# Tuning a nanobody against a bacterial sugar epimerase

A proline on one of the target's loops touches both a phenylalanine and a tyrosine of the starting nanobody. Around it lie hydrophobic side chains, exposed backbone and a rim of charged residues. This site belongs to a putative bacterial N-acetylmannosamine-6-phosphate 2-epimerase. All structures and binding effects described here come from computation, and none has been measured.

Target sequence: MQMDIIQKLENGLIVSCQALEGEPLHSPFIMAKMAKAAEIGGAVAIRANGYEDIVAIKKEVSIPVIGLIKKRYEGYAPYITPTMEEVDKVIEAGADIVAIDATKAYKPGGLTTGEFLKRIKEKYPKILVMADISTYEEGIEAEKLGFDLISTTLSGYTEYSPELEGPDYELIERLARKVNVPIIAEGRIWTPEEAVKALEKGAYAVVVGTAITRPHEITRRFVTFIKERRYSNVRAK

Starting nanobody: QLQLVESGGGLVQAGGSMRLSCAASRNINFMFMGWHRQAPGKQRELVAKIGKEETDYADSVKGRFTISRDNTKNTVYLQMNSLKVEDTAVYYCAAWYNNATQPYWGQGTQVTVSS

The two are predicted to dock like this:
Amino acid sequence: MQMDIIQKLENGLIVSCQALEGEPLHSPFIMAKMAKAAEIGGAVAIRANGYEDIVAIKKEVSIPVIGLIKKRYEGYAPYITPTMEEVDKVIEAGADIVAIDATKAYKPGGLTTGEFLKRIKEKYPKILVMADISTYEEGIEAEKLGFDLISTTLSGYTEYSPELEGPDYELIERLARKVNVPIIAEGRIWTPEEAVKALEKGAYAVVVGTAITRPHEITRRFVTFIKERRYSNVRAK
Amino acid sequence: QLQLVESGGGLVQAGGSMRLSCAASRNINFMFMGWHRQAPGKQRELVAKIGKEETDYADSVKGRFTISRDNTKNTVYLQMNSLKVEDTAVYYCAAWYNNATQPYWGQGTQVTVSS
């Protein structure tokens, strides 16, 4: 049940299957096939955005689905599943875990993260909730508030968190040493070596998105590295 | 699934000491671990629990029992000193995630304290 789902994640790879509007792969059908490919490759769970994507992915894979809905509300910084409307839809779509913005920023309606989590747990007492956080202090608070999982998803995406070129290993390590809630490493993980390093720093599981499921960004990374090598060779001569 | 296996129980004289061990079949790094006991005719009660830095004890055992863990071995221990006849019970290892409604339980190990 709840404990079985969390144990399925242990030392595993979670694949984030998300394509934004305007991306060539923006389609519930394509995201479901992407998720199936990830499952065949050994992923332990899928992270998915949007009602239709979650429904399609749930029909295609047997591994857990971490669901969210990205939606912006005027005057509020949170956009990851920021209200009960999005929570209700994520659960209706069949997600096994709901991911929400668990930063210190107020949720729409002026709710604190704690007040919002309380509403979720009151309506859905058995649902697992993942805290997407950006800082150590937000992770400590997420444990106190009663989140089931804590993910480093928003590190580098809030005005007050560090902008790092790679994974936020220090955040992962500090939280993993301190809290009694599984730490999920997410963000700027491009290589298998970086994923393994996140696990070595104490993450319970790792999420990889862009490096697996966004071919236009993968292509851009290759092109950039080829251009930098060409520039470096010209200089060295 | 997570499996918990207790060991170290048995017969001991009052005033004596005993150490219980609980081996977990999976990673326990993010779980609370604990010991519960059930005396004949009584309800199961929490004896001690441990998180990463947190410990808590039932009042009846404070100062006599010490819980500890070795996450590299996926093992939790209960050191029981100054044992009393009323400590006689089946001792169960438990593991749970924060705010979980149902812990994982071991099969239990008998501790009998003779006068």
């Amino acid at each position: 049940m709840q404990m079985d789902i969390i144990q399925k994640l242990e030392n595993g790879l979670i694949v984030s299957c998300q394509a934004l509007e305007g991306e060539p792969l923006h389609s519930p059908f394509i995201m479901a096939k992407m998720a199936k490919a990830a499952e065949i490759g050994g992923a332990v769970a899928i992270r998915a955005n949007g009602y239709e994507d979650i429904v399609a992915i749930k029909k295609e894979v047997s591994i857990p689905v971490i669901g969210l809905i990205k939606k912006r509300y005027e005057g509020y910084a949170p956009y990851i599943t920021p209200t009960m409307e999005e929570v209700d839809k994520v659960i209706e779509a069949g997600a096994d875990i709901v991911a929400i913005d668990a930063t210190k920023a107020y949720k729409p309606g002026g709710l604190t993260t704690g007040e919002f989590l309380k509403r979720i747990k009151e309506k859905y007492p058995k649902i697992l909730v993942m805290a997407d956080i950006s800082t150590y202090e937000e992770g400590i608070e997420a444990e106190k508030l009663g989140f089931d999982l804590i993910s480093t998803t928003l590190s580098g995406y809030t005005e007050y968190s560090p902008e790092l070129e790679g994974p936020d290993y220090e955040l992962i390590e500090r939280l993993a040493r301190k809290v009694n809630v599984p730490i999920i490493a997410e963000g700027r993980i491009w290589t298998p070596e970086e994923a393994v390093k996140a696990l070595e720093k104490g993450a319970y599981a790792v999420v990889v998105g862009t490096a697996i499921t966004r071919p236009h960004e993968i292509t851009r990374r290759f092109v950039t590295f080829i251009k930098e090598r060409r520039y470096s060779n010209v200089r060295a001569k | 699934q997570l499996q918990l296996v207790e060991s170290g129980g048995g017969l001991v004289q009052a005033g004596g000491s005993m150490r219980l061990s609980c081996a977990a079949s999976r990673n326990i790094n993010f779980m609370f671990m604990g010991w519960h006991r059930q005396a004949p005719g009584k309800q199961r009660e929490l004896v001690a629990k441990i998180g990463k830095e947190e410990t808590d004890y039932a009042d009846s055992v404070k100062g006599r029992f010490t819980i500890s863990r070795d996450n590299t071995k996926n093992t939790v221990y209960l050191q029981m000193n100054s044992l009393k006849v009323e400590d006689t019970a089946v001792y169960y290892c438990a593991a749970w995630y924060n705010n979980a409604t149902q812990p994982y339980w071991g099969q239990g190990t008998q501790v009998t304290v003779s006068s």

Residues are numbered sequentially along each chain, without an antibody numbering scheme. Each mutant is made from the best design so far, the incumbent, and compared with it.

## F30→E

The F30→E mutant ranks far lower than the starting design. F30, in the nanobody's CDR1 loop, rests against target residues A176, V181, P182, I183 and Y204. With glutamate there, the nanobody has no reliable placement on the target. A likely reason is that this greasy patch offers a carboxylate little in exchange for the water it must shed.

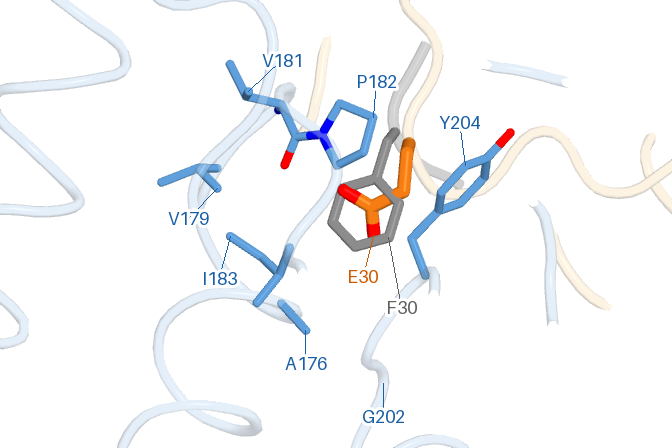
F30→E laid onto the earlier pose, with the old side chain in gray, the new one in orange and target residues including P182, I183 and Y204 in blue. Throughout, dashed lines are the polar contacts of just the one model drawn; a bond that most other predictions lack is treated as absent in the text.

## A95→W

A95→W is predicted to destabilize the complex severely. Nanobody A95, at the base of CDR3, makes no lasting contact with the target, and the mutant yields no convincing bound arrangement. Direct contacts do not explain the loss, though the bulky tryptophan may disturb the nanobody's own packing.

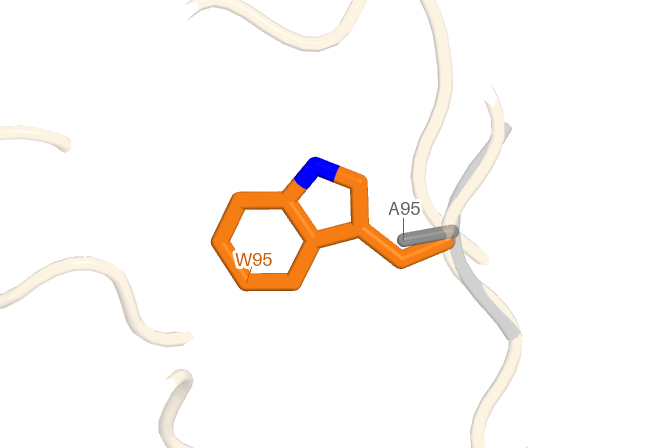
A95→W laid onto the earlier pose, with no target residue close enough to draw.

## T101→H

Computed binding stays about level with T101→H. The CDR3 threonine has no steady partner, whereas histidine lies against target M3 and hydrogen-bonds to target D148. The cost of removing water from these groups may offset the new contacts. The starting design remains the incumbent.

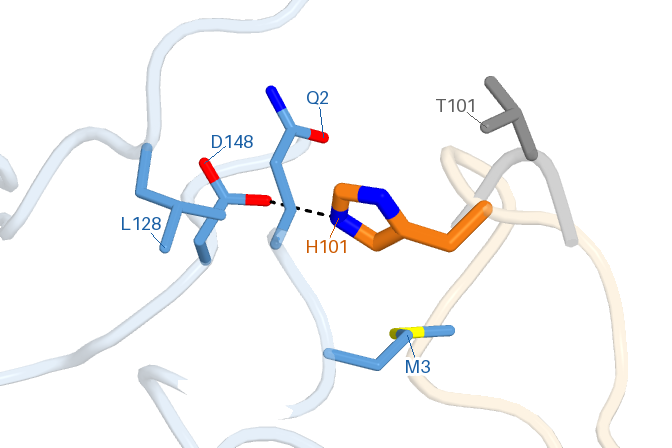
T101→H with target residues Q2, M3, L128 and D148.

## Y104→N

With Y104→N, computed binding goes down. This CDR3 tyrosine lies along the target's N-terminal helix, touching M3 and Q7 and hydrogen-bonding to D4 and Q7. Asparagine only grazes M3 and Q7, and appears too short to replace the ring and its hydroxyl. Nanobody M31 picks up a contact with target M3, which does not make up the difference.

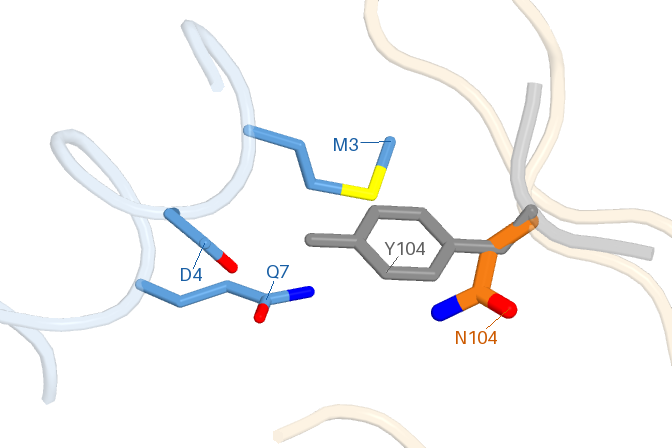
Y104→N beside target residues M3, D4 and Q7.

## K52→L

K52→L is computed to be highly unfavorable. The CDR2 lysine stretches along target residues A176 to N180, hydrogen-bonding to the backbone of A176 and using its own backbone to bond with N180. The leucine mutant cannot be placed with confidence. A shorter, branched side chain without a polar tip probably fits this stretch poorly.

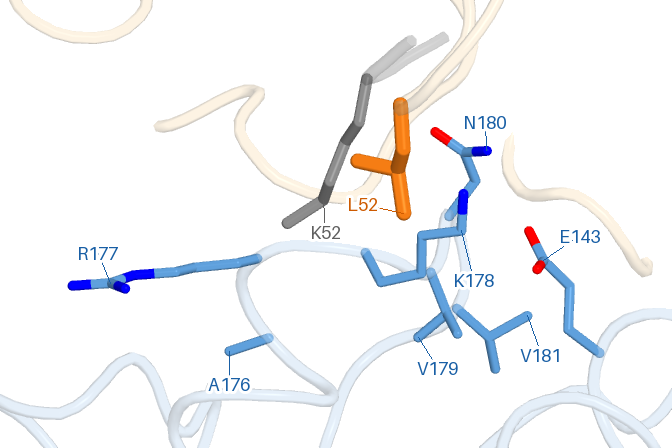
K52→L laid onto the earlier pose, near target E143 and A176 through V181.

## N99→S

The N99→S mutant ranks higher than the starting design. In CDR3, asparagine hydrogen-bonds to the backbone of target G146, while serine instead touches target D148 and hydrogen-bonds to it. A small hydroxyl is a good partner for a carboxylate, which may explain the gain. Nanobody R26 also comes to rest against target Q7. This mutant becomes the incumbent, and S99 is carried forward.

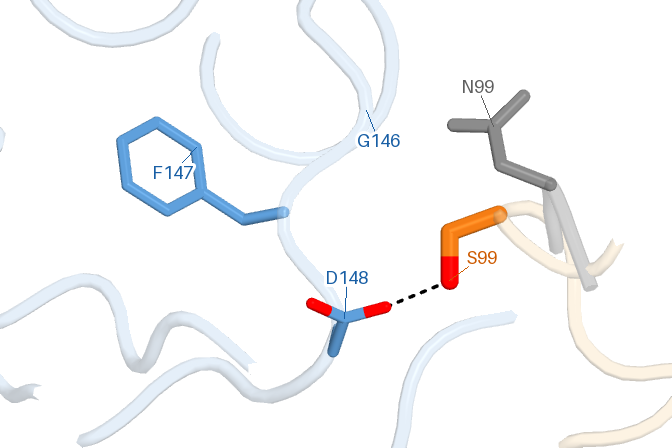
N99→S with target residues G146, F147 and D148.

## N29→F

Computed binding drops sharply with N29→F. The CDR1 asparagine has no persistent target contact, yet the mutant loses a well-defined binding position. No lost contact accounts for this. Perhaps the ring crowds the interface or reshapes the loop that presents neighboring F30.

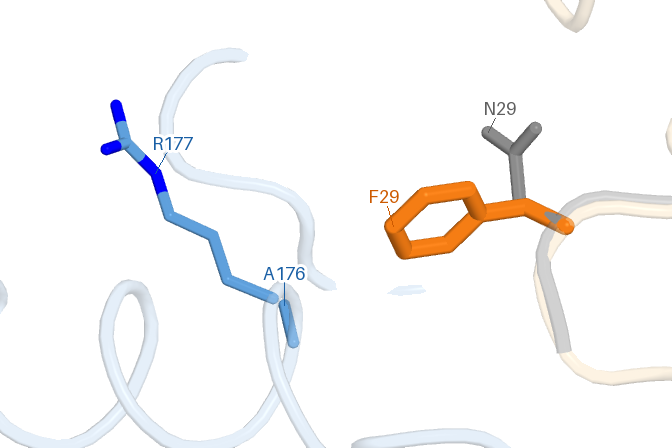
N29→F laid onto the earlier pose, near target A176 and R177.

## K52→Q

K52→Q ranks far below the incumbent. Glutamine preserves the hydrogen bonds to target A176 and N180 and still touches N180, but it gives up lysine's packing along A176 to V179. Elsewhere, nanobody F30 gains contact with target N180, and the backbone of nanobody L2 loses its bond to target Q7.

Taken with the leucine result, this suggests that neither hydrophobicity nor hydrogen bonding suffices at position 52. Lysine's reach, its positive charge or both seem to matter.

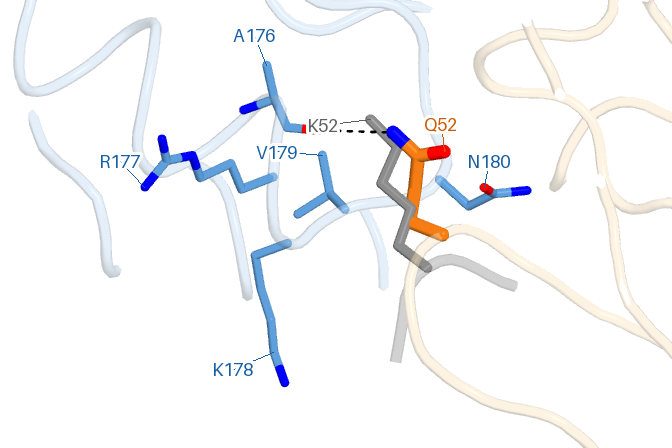
K52→Q alongside target residues A176 through N180.

## S99→H

S99→H is predicted to destabilize the complex. Histidine leans on target G146 and abandons serine's packing and hydrogen bond with target D148. The contact between nanobody R26 and target Q7 disappears too. Both asparagine and histidine thus meet G146 and rank below serine, consistent with a benefit from engaging D148 at this position.

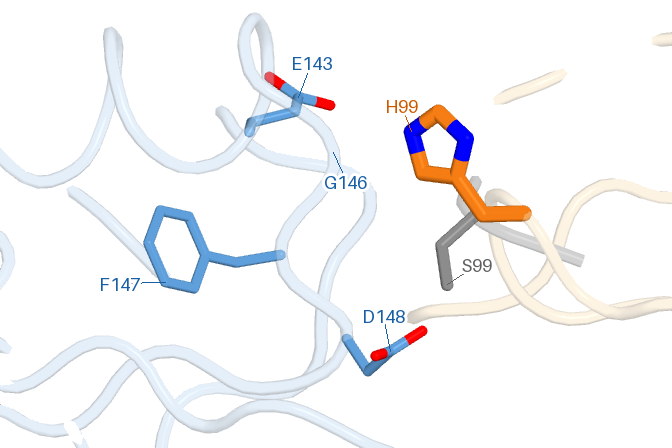
S99→H with target residues E143, G146, F147 and D148.

## E53→G

The substitution E53→G sends computed binding steeply down. The CDR2 glutamate lies against target K178 and forms a salt bridge with it, and the glycine mutant has no dependable docking geometry. Glycine both removes the charge and loosens the backbone, so either effect could contribute.

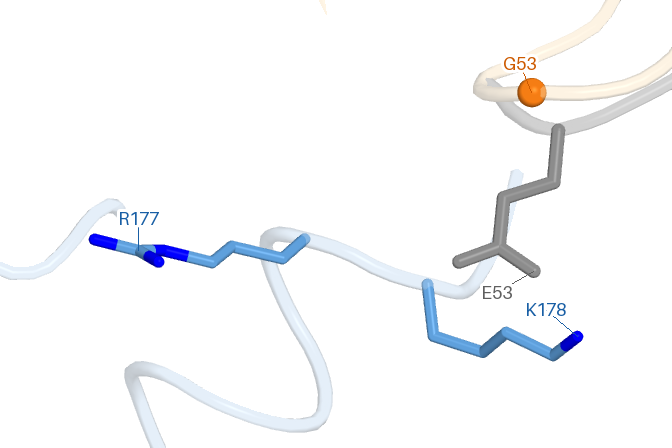
E53→G laid onto the earlier pose, beside target R177 and K178.

## F30→L

F30→L is computed to be strongly unfavorable. Phenylalanine covers the hydrophobic patch around target P182, I183 and Y204, but with leucine the modelled binding position becomes uncertain. Since leucine is also nonpolar, the patch seems to call for the breadth and flatness of an aromatic ring.

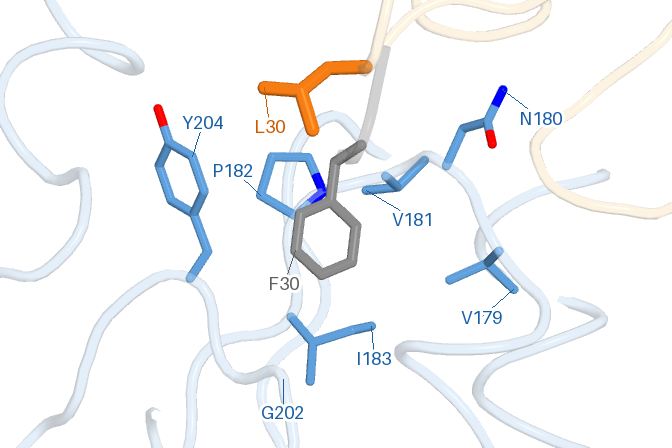
F30→L with target residues including V181, P182, I183 and Y204.

## F30→Y

The F30→Y mutant ranks lower than the incumbent. Tyrosine keeps the ring's contacts with target A176, V181, P182, I183 and Y204, and adds a hydrogen bond to the backbone of target G202. Nanobody K52 gains a bond to the backbone of target V179, while nanobody L2 loses its bond to target Q7.

Keeping the ring may be why the penalty is milder than for glutamate or leucine. The hydroxyl could still be costly to bury, or could nudge the nanobody out of its preferred seat.

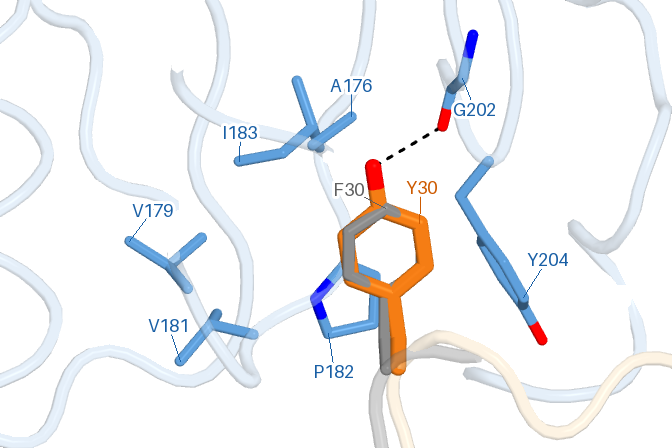
F30→Y with target residues including A176, P182, G202 and Y204.

## N98→K

N98→K leaves the ranking essentially unchanged. In the incumbent, this CDR3 asparagine hydrogen-bonds to the backbone of target E143, whereas lysine lies against E143 and forms a salt bridge. Nanobody K52 adds a bond to the backbone of target V179, but nanobody S99 loses its packing against target D148. These changes may cancel, and exposed salt bridges often contribute little. The incumbent keeps N98.

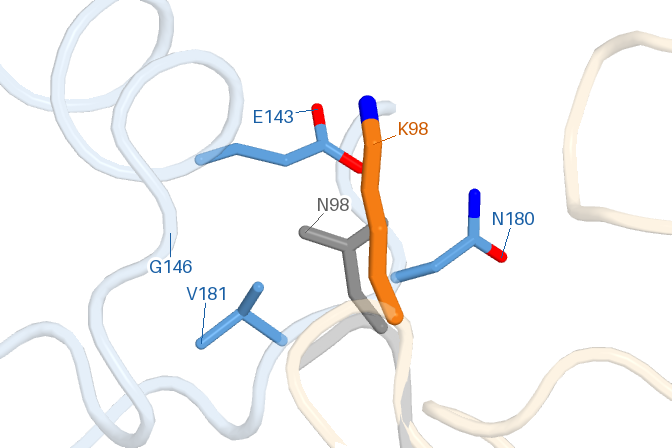
N98→K with target residues E143, G146, N180 and V181.

## Y97→M

Y97→M is predicted to destabilize the complex greatly. The incumbent's CDR3 tyrosine touches target M3, I6 and P182, spanning the N-terminal helix and the proline's loop. No trustworthy pose emerges with methionine, whose flexible chain probably cannot fill that space as a rigid ring does.

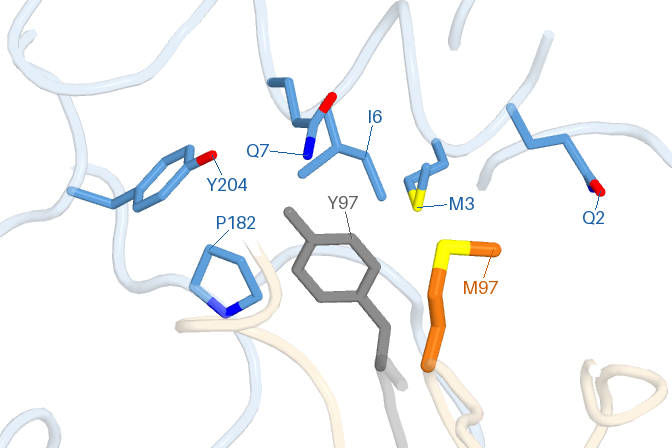
Y97→M with target residues including M3, I6, P182 and Y204.

## P103→A

Computed binding goes up with P103→A. Neither proline nor alanine at this CDR3 position makes steady contact with the target, so the effect is presumably indirect. Releasing proline's backbone constraint may help the loop settle. The mutant becomes the incumbent, carrying both S99 and A103.

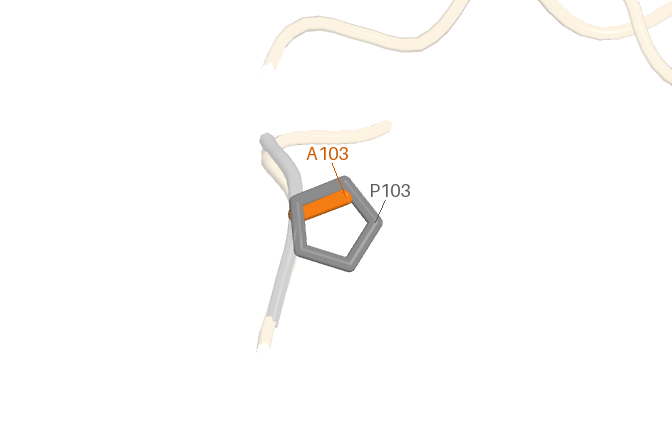
P103→A, with no target residue near enough to be shown.

## The final design: N99→S and P103→A

The best design overall combines N99→S and P103→A and ranks far higher than the start. Its interface is predicted with moderate confidence.

Final nanobody: QLQLVESGGGLVQAGGSMRLSCAASRNINFMFMGWHRQAPGKQRELVAKIGKEETDYADSVKGRFTISRDNTKNTVYLQMNSLKVEDTAVYYCAAWYNSATQAYWGQGTQVTVSS

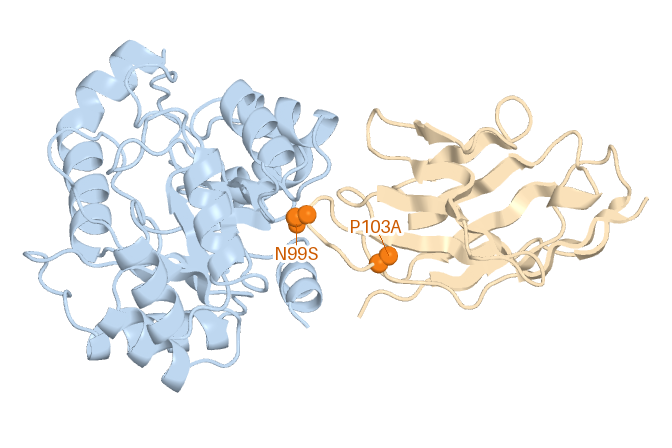
The whole final complex, with the target in pale blue, the nanobody in pale orange and the side chains from N99→S and P103→A as orange spheres.

## What this target wants from a binder

The predictions favor aromatic rings around target P182: phenylalanine at nanobody position 30 and tyrosine at 97. They also favor tyrosine at nanobody position 104, where it reaches target D4 and Q7. In CDR2, the preferred residues are a long lysine at 52, running along target A176 to N180, and a glutamate at 53, facing target K178.

In CDR3, computed binding benefits from a small serine at 99 that pairs with target D148, and from alanine in place of proline at 103. Nanobody positions 98 and 101 accept lysine and histidine, respectively, without clear gain.

The predictions argue against removing the interface rings, shortening K52, stripping away the E53 side chain or placing bulky aromatics at nanobody positions 29 and 95. An added hydrogen bond or salt bridge does not by itself ensure better computed binding at this site.